# Side-chain choices in a minibinder against aminodeoxychorismate synthase

The target is subunit II of a bacterial aminodeoxychorismate synthase: MVIIVDNYDSFTYNLVQQIGAFGEKMEVFRNDKISLDKIEKETPSHIIISPGPCTPKEAGISNDIIRYFSGKIPILGVCLGHQCIAYTYGADIIRARRLMHGKTSMIIHDGKTIYKGLSNPFMATRYHSLIVKEDSLPDCFEITARADNDEIMGIRHKVHLLEGVQFHPESFLTEEGPKLLKNFLML

The starting design is an 86-residue minibinder: MKKLKVKLVKARLEKLEGGETAAKVEIKAGKVRLMFEALIDENGEIEHEEKIIKWLLNMLKNQEGFNEKETKKQIKKILEKVKKLQ

Co-folded model of the target and the binder:
């Protein structure tokens, strides 16, 4: 059973539909409508933290979920969720050099875990004005993917099954997105 | 035997900071609800329209009453409505 933490993002529908298309059972909770105890009681196999507006500071319980369940349950953060992962471990979240609203980039990646078997590079949609500041990223993370302009597009904790992607695997232009999500669910 | 109906739930135009126009589109078909943003170019056409259609068909293919030809026809009508919001 997969838990999706919804950061009040309309694109969460697309994640839900894609996960459901794999035949996975899931529960969707808003970031202010669930507790750590509730999640632990549900005994999920995976947690996905959705995109959302605003910054990690306004992401409700998303940051606490990352702190508590890192190392216990695989976690994938998408866009805002990716930023929450970095932020929770002490990284700075800063304004990106360009506003990306529905534009695409070619993503170069390390071919491991969620990227196994994906084209390298592959096209992905970006919807963000904020990015993880590279020199603030803690040593416990490795950079797993970058846009063609060298911006960080993916991170992975070196020990925990904890990954973030800045791009949107649920977008119609991210054709490798379903494979990425399936790879995550196989961890 | 009932055919799958694709309904436009909401569509709203928004001017982006770079001057582009985006249509934020929400559709419903059976138990599926999907949201996407369609960038509209200076000619009033939807960027990547065929990819949007292909994606919607793929997301709906397991729904009761799905017929690729009929469902595609309904999607195209919705996208024409979105283009006319300008």

On the target, the site includes a helical surface (S10, F11, Y13, N14, Q17 and Q18), a group of strand residues (H101, G102, K103 and Y127) and a loop region (E170, S171, F172, L173 and E175). The binder meets it mainly with its third strand and first helix.

All structures and binding outcomes described here come from computation, and none has been measured. Each variant makes one mutation in the template, meaning the best binder so far, which at first is the starting design.

## The binder helix and the target loop

K51H changes a helix lysine that lies against target L173 and forms a salt bridge with target E175. Computed binding goes down, and the variant cannot be placed reliably on the target. Histidine is shorter than lysine and mostly uncharged at neutral pH, so it probably cannot maintain the charge pair.

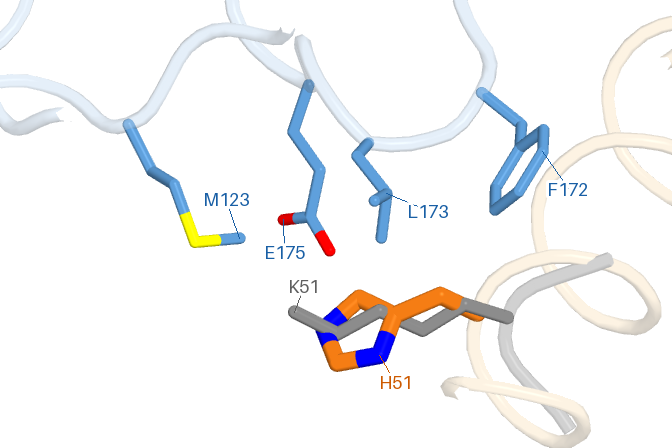
K51H is shown with target M123, F172, L173 and E175, with the old side chain in gray, the new one in orange and target residues in blue. Only one of the repeated predictions is pictured each time, with dashes for its possible hydrogen bonds; some don't hold up in repeat predictions, and the text doesn't count them.

Next along the helix, I52 touches target F172, and I52F gives it an aromatic ring. Predicted affinity falls. No dependable model of the complex emerges, but one plausible reading is that the space beside F172 suits an aliphatic side chain better than a larger, rigid ring.

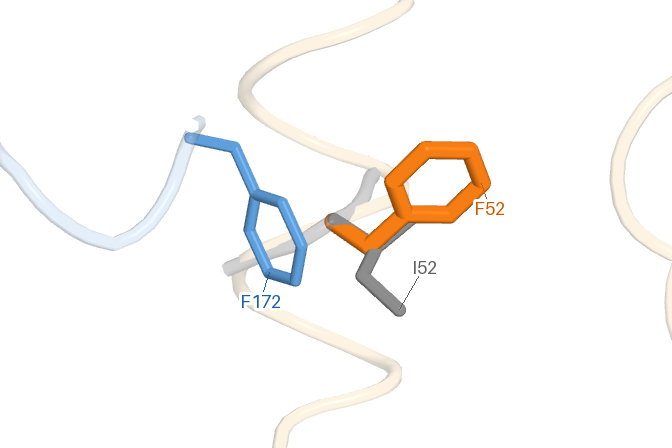
I52F is shown beside target F172.

## Along the binder's third strand

R33F replaces an arginine that rests against target Y13. The mutation is predicted to be tolerated, without a gain, so the template keeps R33. The phenylalanine only grazes target Y13 and Q17, which suggests that neither the arginine's charge nor its packing contributes much.

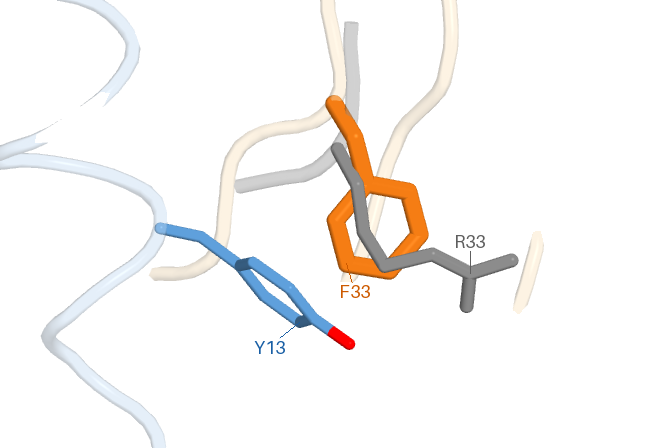
R33F appears next to target Y13.

The neighboring L34 contacts target N14 and Q17. With L34Y, predicted binding is much weaker, and the binder's position becomes uncertain. Leucine probably fits closely against the target helix, leaving too little room for a tyrosine ring and its hydroxyl.

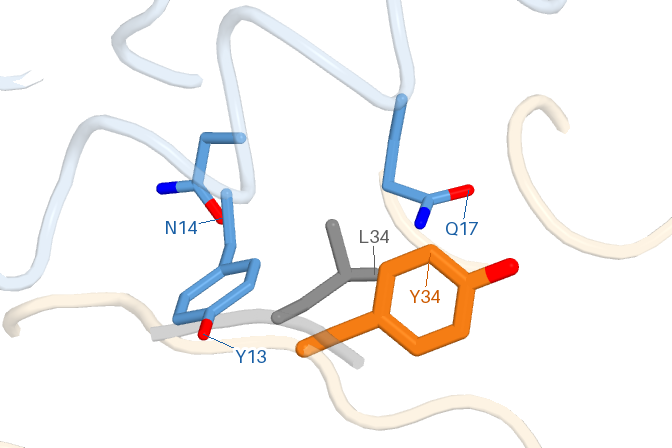
L34Y is drawn with target Y13, N14 and Q17.

Farther along the strand, L39F enlarges a leucine that only brushes target H101 and G102. Computed binding is essentially unchanged, and the mutation is not kept. The ring does settle against G102, so a closer contact need not bring a predicted benefit.

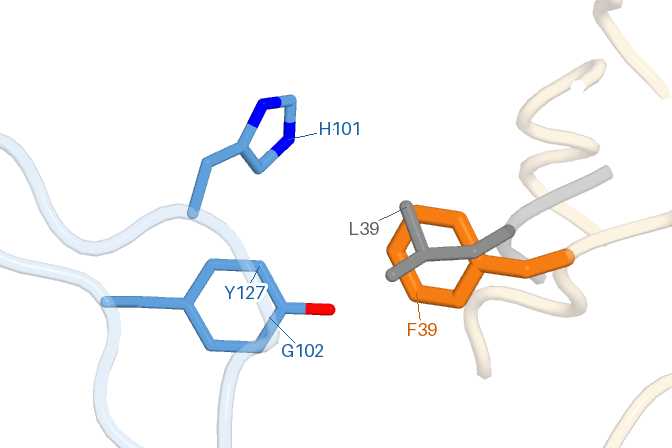
L39F is shown with target H101, G102 and Y127.

R33Q returns to the arginine beside target Y13 and substitutes a neutral, polar side chain. Predicted affinity holds steady, and R33 again stays. Glutamine makes only glancing contact with target Y13 and Q17. Elsewhere, binder K51 gains packing against target E175, while binder M35 loses it against target F11. Since charged, aromatic and neutral polar residues perform alike, position 33 appears permissive.

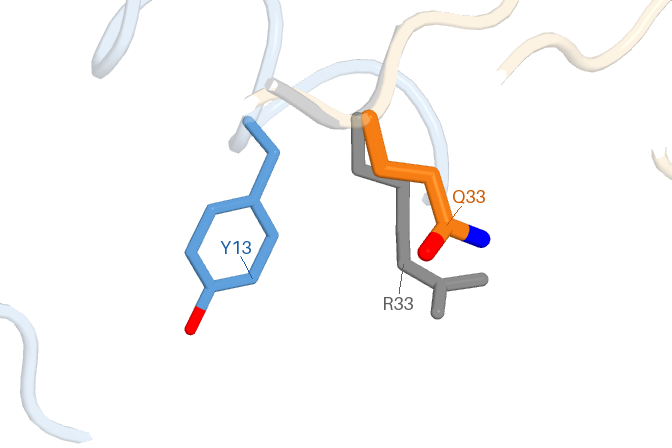
R33Q is drawn beside target Y13.

## Around target F172

In the binder helix, W55 spans target N14 and F172, and W55K exchanges its broad ring system for a flexible, charged chain. This is predicted to be damaging, and no well-defined complex results. The tryptophan likely covers the surface between the target's helix and loop in a way that a slender lysine cannot.

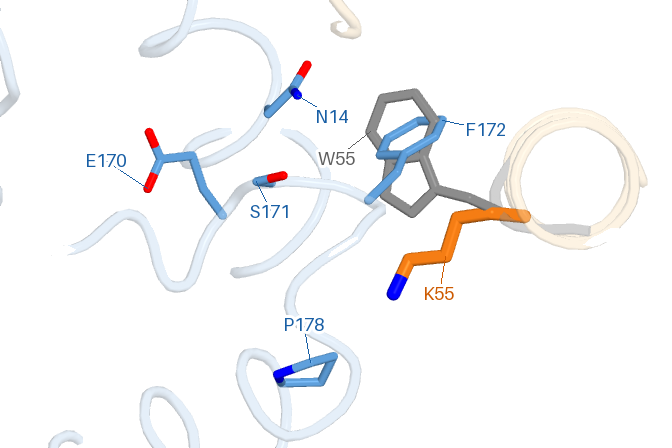
W55K is shown among target N14, E170, S171, F172 and P178.

I52L replaces the isoleucine against target F172 with its isomer. The modelled interface improves, and this variant becomes the template. L52 still contacts F172, and binder M59 now also reaches target N14. Leucine has the same volume but branches farther from the backbone and generally favors helices, so it may seat the helix better without the bulk of phenylalanine.

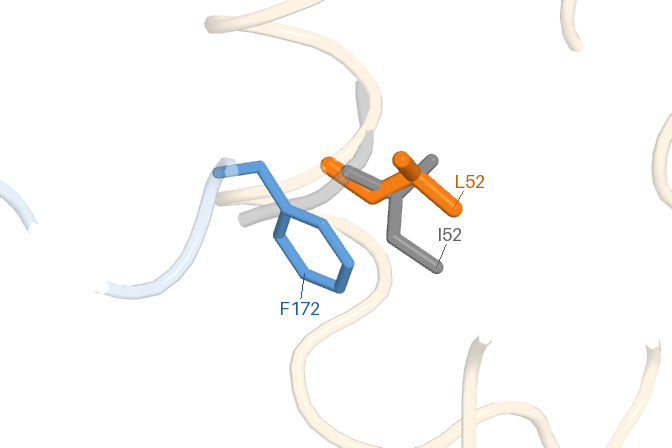
I52L appears alongside target F172.

## Facing the target strands

In the new template, E37 lies against target Y127 and shares a backbone hydrogen bond with it. E37I makes this strand position nonpolar. Predicted affinity rises sharply, and the mutation joins I52L in the template.

I37 nestles against target F11, G102 and Y127. Other binder residues adjust too: E14 gains a hydrogen bond to target H101, E26 gains packing and a hydrogen bond with target Y13, and L16 loses its contact with H101. A patch made of aromatic rings and a glycine probably suits a hydrocarbon better than a carboxylate, which is costly to remove from water. Isoleucine's preference for strands may also help.

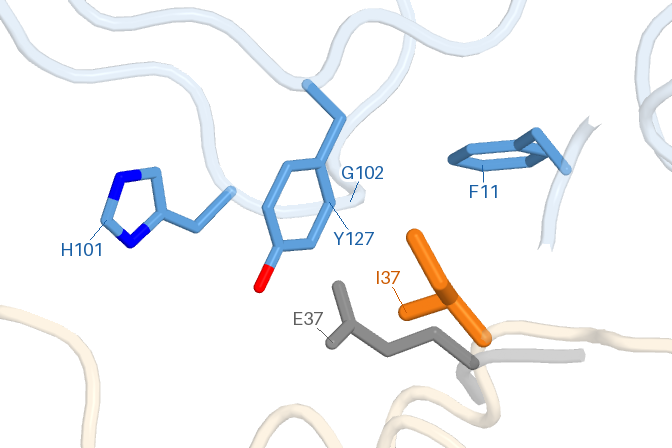
E37I is drawn with target F11, H101, G102 and Y127.

## The target loop at F172 and L173

L52F puts a ring in place of the leucine that now touches target F172. Computed binding goes down steeply, so L52 stays. The phenylalanine still contacts F172, and the contacts alone do not explain the loss. It has now fared worse than both isoleucine and leucine, however, which points to a limit on size or shape.

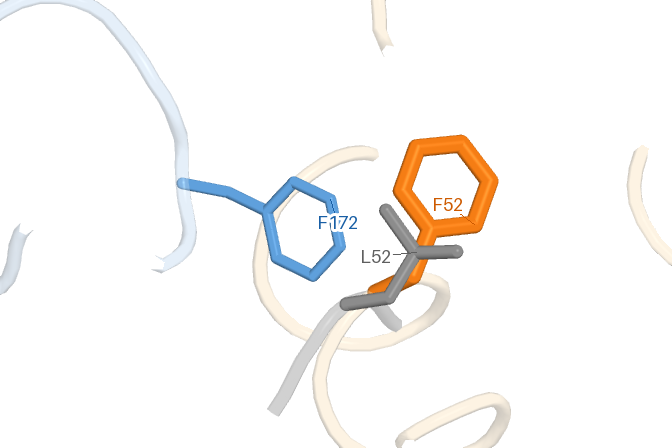
L52F is shown next to target F172.

H48 sits in a binder loop against target L173, and H48L offers that leucine a hydrophobic partner. The modelled interface deteriorates. L48 only skims target F172 and L173, so histidine's flat shape, or its influence on the binder loop, may matter more than hydrophobicity here.

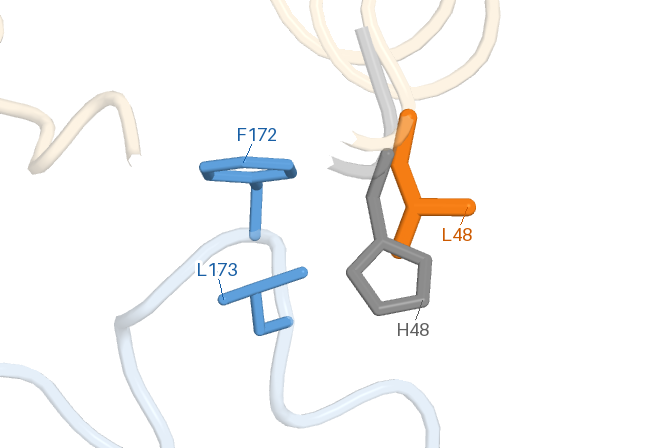
H48L appears with target F172 and L173.

## Beside target G102

In the current template, L39 rests against target G102. L39V shortens this side chain, and predicted binding is stronger. The mutation is carried forward with I52L and E37I.

Valine makes only marginal contact with G102, while binder E26 gains packing against target S10 and loses its hydrogen bond to target Y13. These contacts offer no clear explanation. Since phenylalanine was neutral in an earlier template, size alone is an unlikely cause, and valine may instead help by favoring the strand conformation.

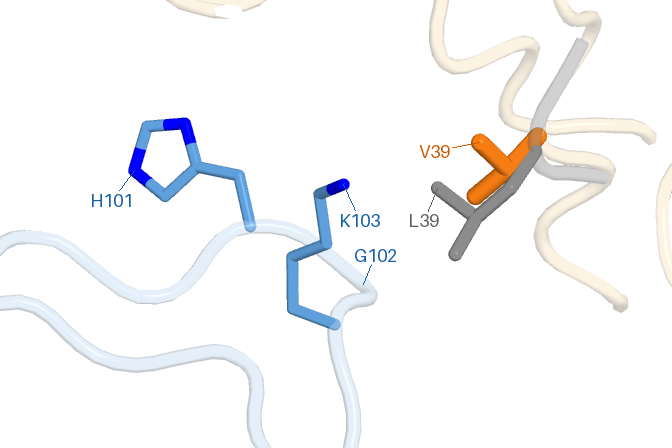
L39V is drawn with target H101, G102 and K103.

## Along the target's helical surface

V32A trims a strand valine that contacts target Q17. Computed binding stays about level, and the template retains valine. Alanine scarcely reaches Q17, but binder R33 gains a hydrogen bond to target Y13, which may offset the reduced packing.

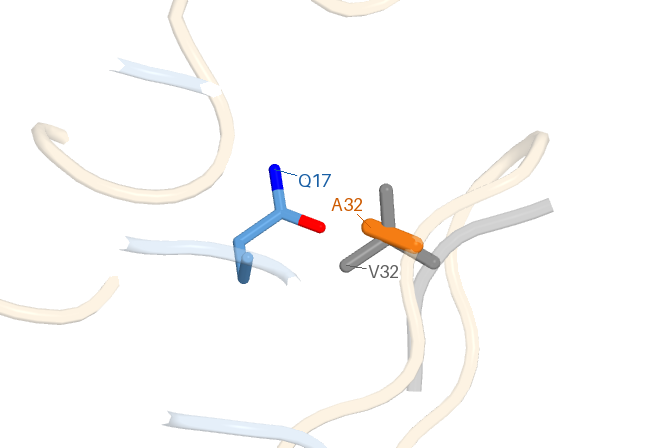
V32A is shown beside target Q17.

V32S replaces the same valine, next to target Q17, with a small polar residue. Predicted affinity falls, even though the serine forms a hydrogen bond with Q17. Because alanine is tolerated, polarity is a likelier cause than small size: the new bond may not repay the interactions with water that both groups give up.

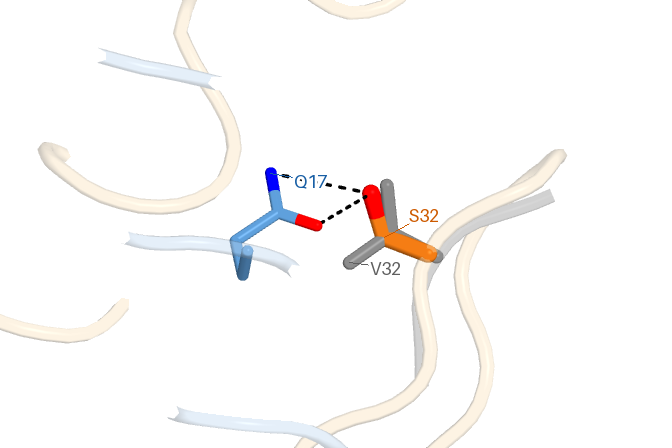
V32S appears with target Q17.

On the binder's second strand, E26 now touches target S10 and forms a hydrogen bond with it. E26T shortens the side chain and removes its charge. The change is predicted to be tolerated but brings no advantage, and it is not adopted. Threonine lies against target Y13 instead, apparently trading one contact for another of similar value.

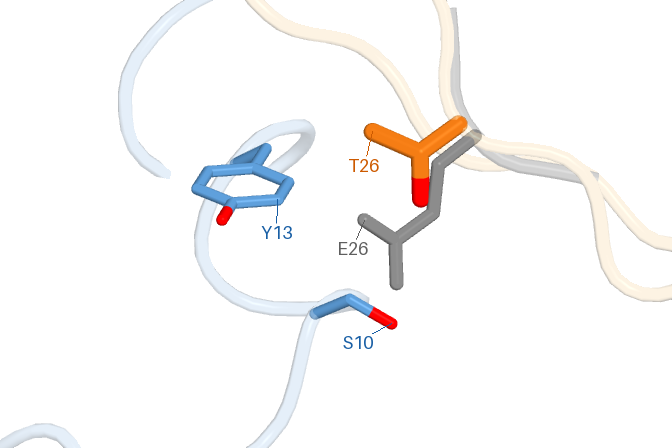
E26T is drawn with target S10 and Y13.

## The whole interface

The best design carries E37I, L39V and I52L. Its predicted binding is far stronger than that of the starting design, and its interface is modelled with confidence.

Its sequence is: MKKLKVKLVKARLEKLEGGETAAKVEIKAGKVRLMFIAVIDENGEIEHEEKLIKWLLNMLKNQEGFNEKETKKQIKKILEKVKKLQ

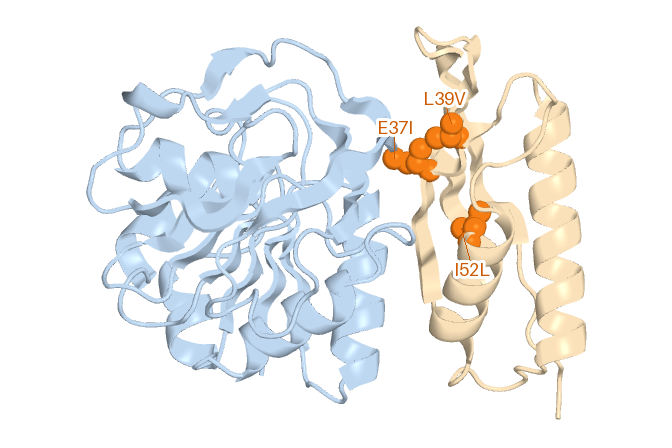
The final complex is shown with the target in pale blue, the binder in pale orange and the side chains changed by E37I, L39V and I52L as orange spheres.

Against this target, the predictions favor a largely nonpolar binder strand running from the helical surface to the strand residues. The largest gain comes from isoleucine in place of glutamate at position 37, facing target F11, G102 and Y127. Leucine suits position 34 against target N14 and Q17, valine suits position 39, and position 32 accepts valine or alanine. Binder M35 and F36 also sit in the interface, although no variant tests them.

At the target loop, the predictions favor binder L52 and the broad W55 against F172, H48 against L173, and a positively charged K51 paired with E175. Binder E14 and E20 add polar contacts with target H101 and K103, and binder M59 meets target Q17 and Q18, though their contributions are untested. Binder positions 26 and 33 allow some latitude.

The changes most clearly disfavored in the binder are tyrosine at 34 and phenylalanine at 52, followed by serine at 32, leucine at 48, histidine at 51 and lysine at 55. In these models, a nonpolar side chain of suitable shape counts for more than added bulk or an extra hydrogen bond.